# Substitutions in a minibinder against a DUF2190 family protein

Target sequence: MAKNYAQDGKTIPLVNSGATDIQSGDPVVVGKLIAVAITDIPAGDTGDGFTEGVFLLPKVSADAVTAGAQVYLKDGKIQTDETDAVAAGIAWEDAPANTTVVEVKINV

Starting binder, 69 residues: MKKYSYEEMVRFMREEFAKRGVPFDEDRFYRTSPMYQAGLGTLEDAERNIDRWVAMYAEIAEARMKKAQ

Predicted structure:
């Protein structure tokens, strides 16, 4: 029996070391993955984030995204360009240019 | 501290979207709301977020209408 099992990996601790509050539903970079804040996390506090699931996340307005596309998180927004961004997962639905949100299945 | 069932949260969402004249896409809510599906949601959390959710859903609905033209 494995003594090092801690949990199923569906959530991860989120330390808000920034100057502003994280709101419930915000995407947050954690190293090479992203998490979605479960609750509001005031600056200086620790909360939890989901590491699995489909979420409506902010998107760079100019980017057109098709369902099934690999997408990336940078500066709190989903984008199609991987440059200086963290892989967020797969777009779960089309999101045309000039829209500001996209469904993403995270960390896939 | 009281948790609301998924059905109670859907009722809240229907009422609040109706007040604002925005269609409530229940399938979208189901697939993007793991906390509420698990029965872990509270009315307080939903009240803090409702304006943002309505705006997101309204934008998506508008974009779908444009795509269908």
């Amino acid at each position: 029996m494995a003594k090092n099992y801690a949990q199923d990996g569906k959530t991860i601790p989120l330390v808000n070391s920034g100057a502003t509050d994280i709101q419930s539903g915000d995407p947050v970079v954690v190293g090479k993955l992203i998490a979605v804040a479960i609750t509001d996390i005031p600056a200086g506090d620790t909360g939890d984030g989901f590491t699995e699931g489909v979420f409506l996340l902010p998107k760079v307005s100019a980017d057109a995204v098709t369902a099934g596309a690999q997408v990336y998180l940078k500066d709190g927004k989903i984008q199609t360009d991987e440059t200086d961004a963290v892989a967020a997962g797969i777009a779960w639905e089309d999101a045309p240019a000039n829209t500001t949100v996209v469904e993403v299945k995270i960390n896939v | 501290m009281k948790k609301y069932s998924y059905e109670e949260m859907v009722r809240f969402m229907r009422e609040e979207f109706a007040k604002r004249g925005v269609p409530f896409d229940e399938d979208r809510f189901y697939r993007t709301s793991p906390m509420y599906q698990a029965g872990l949601g509270t009315l307080e959390d939903a009240e803090r977020n409702i304006d943002r959710w309505v705006a997101m859903y309204a934008e998506i609905a508008e974009a779908r209408m444009k795509k269908a033209q």

The site on the DUF2190 family protein comprised hydrophobic strand residues (Phe50, Val54, Phe55, Leu56, Val101), acidic residues (Asp26, Asp40, Glu93, Asp94, Glu103) and loops, including one running through Pro96 to Thr100. All structures and outcomes were computed by comparing predicted complexes, not measured. Each variant was built on and compared with the incumbent, the best design up to that point.

## R28Y

Predicted binding after R28Y was worse than that of the starting design. Arg28, in binder helix 2, had formed salt bridges with target Glu93 and Glu103. With tyrosine the binder could not be placed reliably, probably because a neutral ring cannot balance those carboxylates.

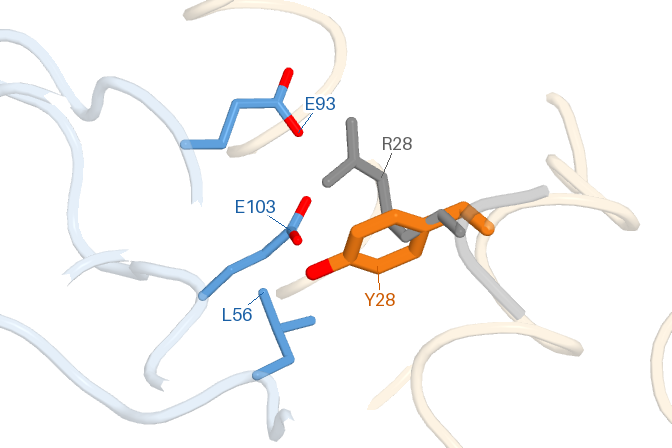
R28Y with target Leu56, Glu93 and Glu103, showing the old side chain in gray, the new one in orange and target residues in blue. The close-ups each come from a single predicted structure, whose polar contacts are dashed; a bond that most other predictions lack is treated as absent in the text.

## R52N and E59D

Taken together, R52N and E59D appeared to disfavor modelled binding. In binder helix 4, Arg52 had grazed target Gln23 and Ser24, while Glu59 had rested against target Thr99 and hydrogen-bonded to Thr100. Both replacements shortened the side chain's reach, but the pose was uncertain and their effects could not be separated.

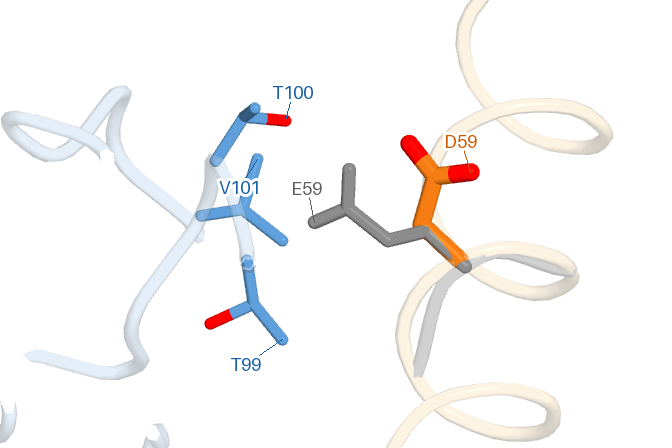
E59D, laid onto the incumbent's pose, with target Thr99, Thr100 and Val101.

## M56L

In this binder, M56L reduced predicted binding. Met56 in helix 4 had lain against target Leu56 and Val101, and the variant had no dependable pose. Branched leucine may have fitted this hydrophobic patch less well than flexible methionine.

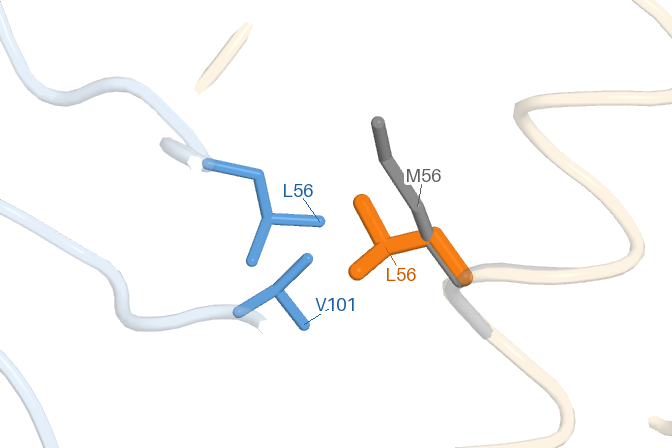
M56L, laid onto the incumbent's pose, with target Leu56 and Val101.

## M35A

Introducing M35A left predicted binding about steady, and it was not kept. Alanine in helix 3 still touched target Phe50, suggesting that a small nonpolar group sufficed. Binder Leu40 gained contact with target Ile38, while binder Ala63 lost target Pro96.

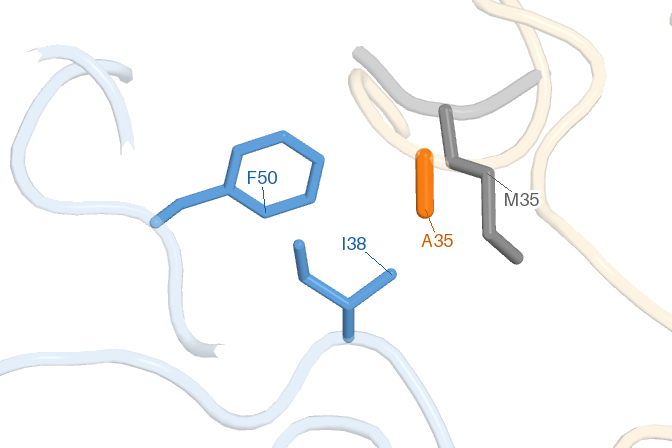
M35A with target Ile38 and Phe50.

## A63Q

A63Q likely made the modelled binder neither tighter nor looser. Ala63 in helix 4 had touched target Pro96, whereas the longer glutamine met Thr99, and binder Leu40 picked up target Ile38 and Phe50. The loop apparently accommodated either side chain, and the incumbent stayed.

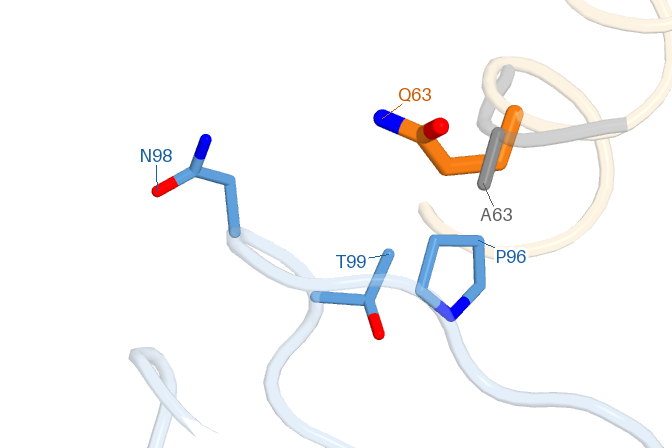
A63Q with target Pro96, Asn98 and Thr99.

## R31E and E59K

Computed binding after R31E and E59K was worse than the incumbent's. Arg31 in binder helix 2 had paired with target Glu93 and Glu103, which glutamate would be expected to repel. Lysine might also have broken the hydrogen bonds from binder position 59 to target Thr100. No trustworthy pose emerged, and either charge reversal could have been responsible.

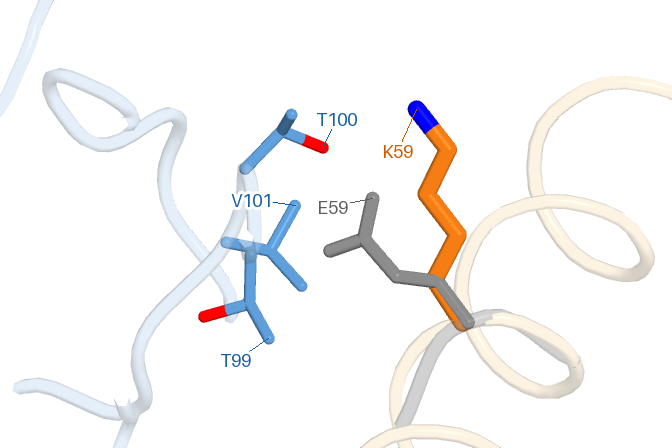
E59K, laid onto the incumbent's pose, with target Thr99, Thr100 and Val101.

## R52L

On its own, R52L appeared to disfavor predicted binding. The binder's placement became uncertain, which the faint contact of its Arg52 with target Gln23 and Ser24 hardly explained. Leucine may have been a poor match for this polar patch beside target Asp26.

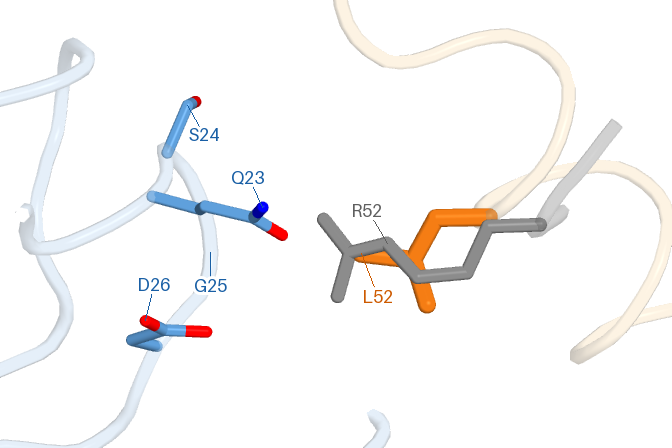
R52L with target Gln23, Ser24, Gly25 and Asp26.

## M35N and R52Q

In this binder, M35N with R52Q reduced modelled binding. A polar amide replaced the methionine that had met target Phe50, and position 52 lost its charge near target Gln23 and Ser24. Either change could have mattered, and the pose was too doubtful to show new contacts.

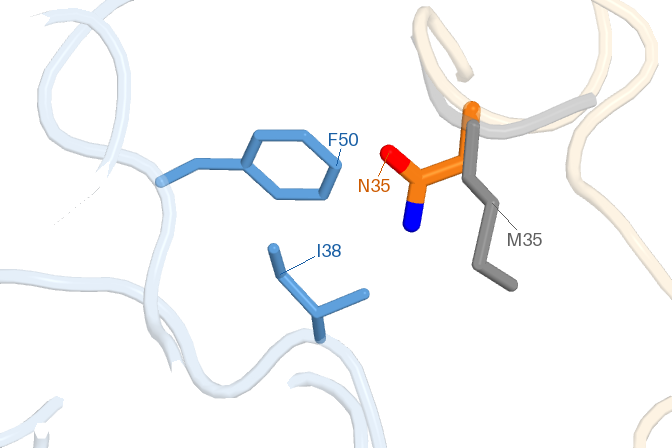
M35N, laid onto the incumbent's pose, with target Ile38 and Phe50.

## R52T

Introducing R52T gave looser predicted binding, with no well-defined complex. Polar threonine, like nonpolar leucine, did not stand in for binder Arg52. Arginine's length or charge may therefore have mattered, despite its marginal contact with target Gln23 and Ser24.

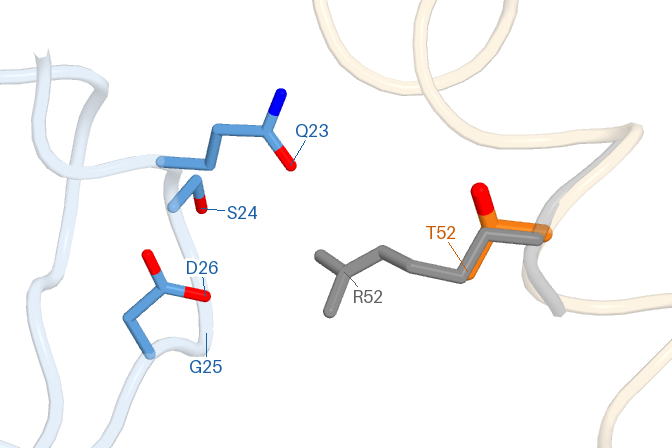
R52T, laid onto the incumbent's pose, with target Gln23, Ser24, Gly25 and Asp26.

## I60A

I60A was predicted to make a far tighter binder, and the variant became the incumbent. Ile60 in helix 4 had pressed against target Leu56 and Val101, whereas alanine touched only Leu56. Binder Arg31 shifted its packing from target Glu103 to Val54, and binder Leu40 gained target Ile38 and Phe50. Removing bulk may have let the binder settle better on the strands. The Leu40 contacts alone seemed insufficient, since A63Q had produced them too.

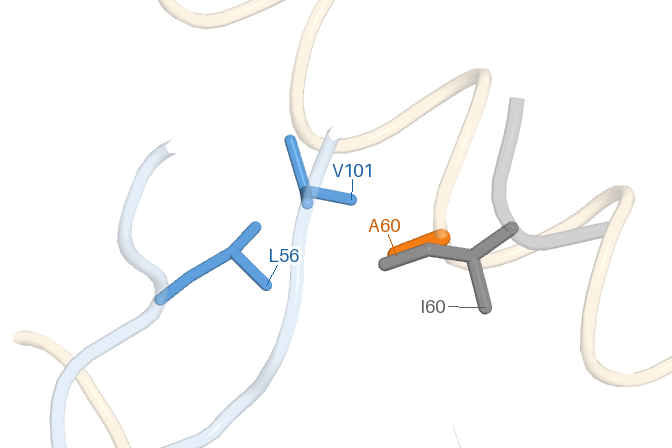
I60A with target Leu56 and Val101.

## G41L

Predicted binding after G41L was far worse than that of the I60A incumbent. Gly41, in a binder loop, had made no lasting target contact, and the variant could not be positioned with confidence. Lost contacts offered no explanation, but the loop may have needed glycine's small size or backbone freedom.

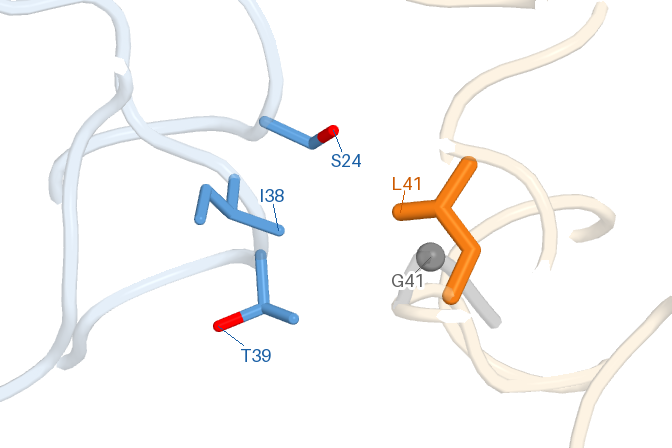
G41L with target Ser24, Ile38 and Thr39.

## T32L

By itself, T32L appeared to strongly disfavor computed binding. Thr32 in binder helix 2 had nestled among target Val54, Phe55, Leu56 and Glu103, but leucine only brushed Val54. Binder Arg31, Pro34 and Asp45 lost their packing against target Val54, Phe50 and Ser24, respectively, although binder Arg64 gained packing against target Glu93. Leucine was probably too large for the space.

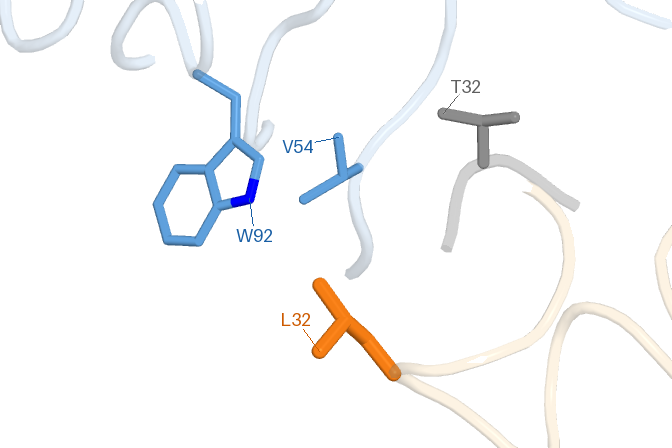
T32L, with the old binder laid onto the new pose, beside target Val54 and Trp92.

## E15A and G41L

In this binder, E15A with G41L sharply reduced predicted binding. Position 15 in helix 1 had no stable target contact before or after. Binder Leu41 reached target Thr39 and binder Arg64 leaned on target Glu93. However, binder Arg31 lost target Val54 and its salt bridge to Glu103, and binder Thr32 lost target Phe55. G41L was the likelier cause, having fared similarly alone.

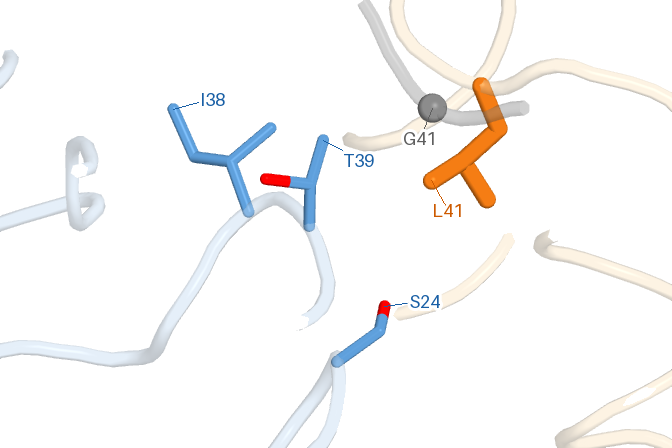
G41L with target Ser24, Ile38 and Thr39.

## K67L

Introducing K67L gave tighter predicted binding, and it joined I60A in the incumbent. Lys67, near the end of binder helix 4, had touched target Asp94 and formed a salt bridge with it. Leucine gave up the charge pair but lay against both Asp94 and Pro96. Binder Lys66 also gained target Pro96, while binder Thr32 lost target Leu56. Covering the nonpolar proline ring plausibly outweighed the salt bridge.

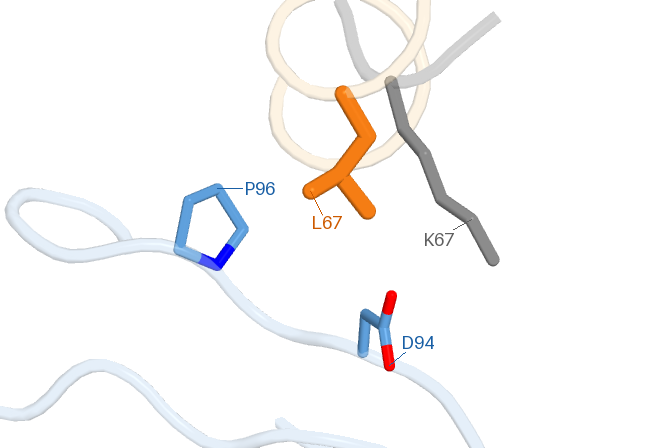
K67L with target Asp94 and Pro96.

## K66H

K66H likely made the modelled binder looser than the incumbent. Lys66 in helix 4 had touched target Pro96 and Thr99 and hydrogen-bonded to the backbone of Asn98. Histidine kept only Pro96, presumably lacking lysine's reach and flexibility.

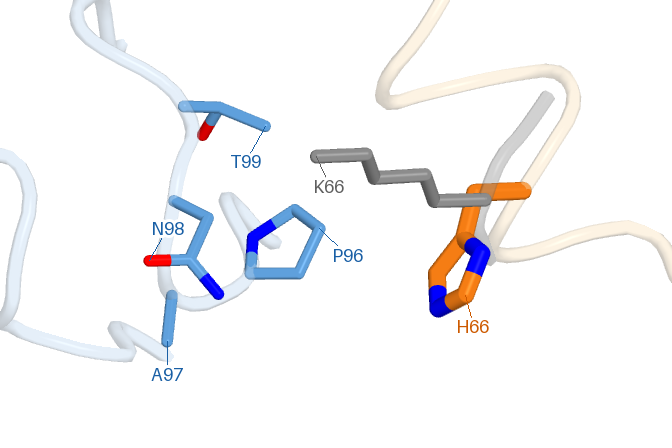
K66H with target Pro96, Ala97, Asn98 and Thr99.

## E15A and W53N

Predicted binding after E15A and W53N was better than the incumbent's, and both were kept. Trp53 in binder helix 4 had only skimmed target Ser24, and neither new side chain held a target contact. Binder Arg31 gained a salt bridge with target Glu93, and binder Met35 and Met56 reached target Phe55 and Pro58, respectively, while binder Thr32 lost target Val54. The benefit seemed indirect and could not be assigned to either substitution.

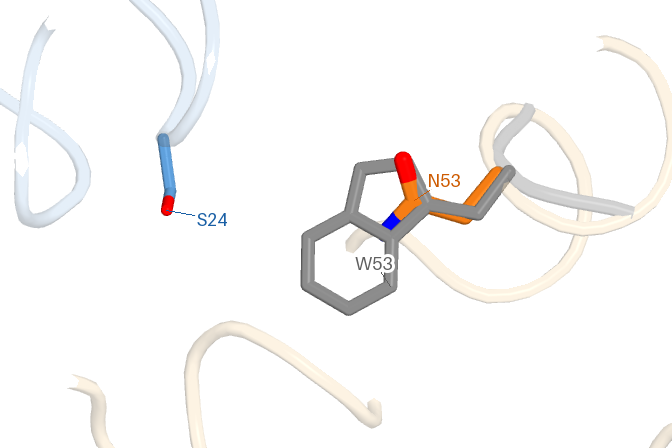
W53N with target Ser24.

## The design with E15A, W53N, I60A and K67L

The best design carried these four substitutions and was predicted to bind far better than the starting one, with a confidently modelled interface.

Final sequence: MKKYSYEEMVRFMRAEFAKRGVPFDEDRFYRTSPMYQAGLGTLEDAERNIDRNVAMYAEAAEARMKLAQ

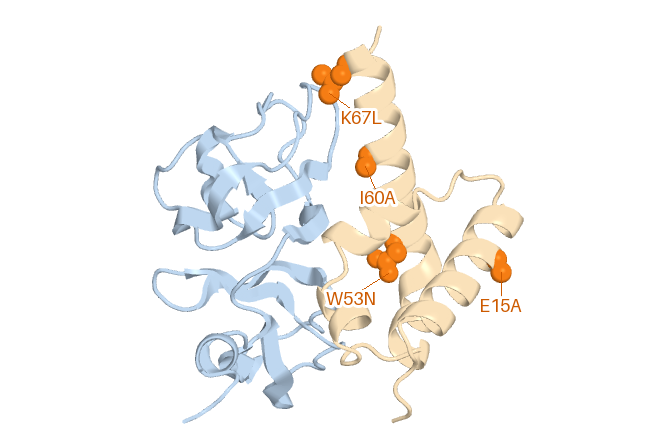
The final complex, with the target in pale blue, the binder in pale orange and the E15A, W53N, I60A and K67L side chains as orange spheres.

## What the target wanted from a binder

The predictions favored closely fitted packing over the target's strands. Binder Met56, Tyr57 and a small Ala60 covered target Leu56, compact Thr32 sat against target Phe55, and nonpolar Pro34, Met35 and Leu40 met target Phe50. Alanine was tolerated at binder position 35.

Around this core, the favored design offered long positive side chains to the target's acids: Arg28 and Arg31 to Glu93 and Glu103, Arg64 to Glu93, and Arg48 to Asp40. In the final model, binder Arg52 paired with target Asp26 and hydrogen-bonded to Gln23 and Ser24, which may explain its sensitivity. The target's Pro96 loop suited the binder's nonpolar Leu67, along with Glu59 and Lys66, both long enough to hydrogen-bond to the loop's backbone.

The predictions disfavored replacing binder Arg28 or Arg52 with the neutral residues tried, as well as leucine at positions 32, 41 or 56, the bulk of isoleucine at 60, and histidine at 66.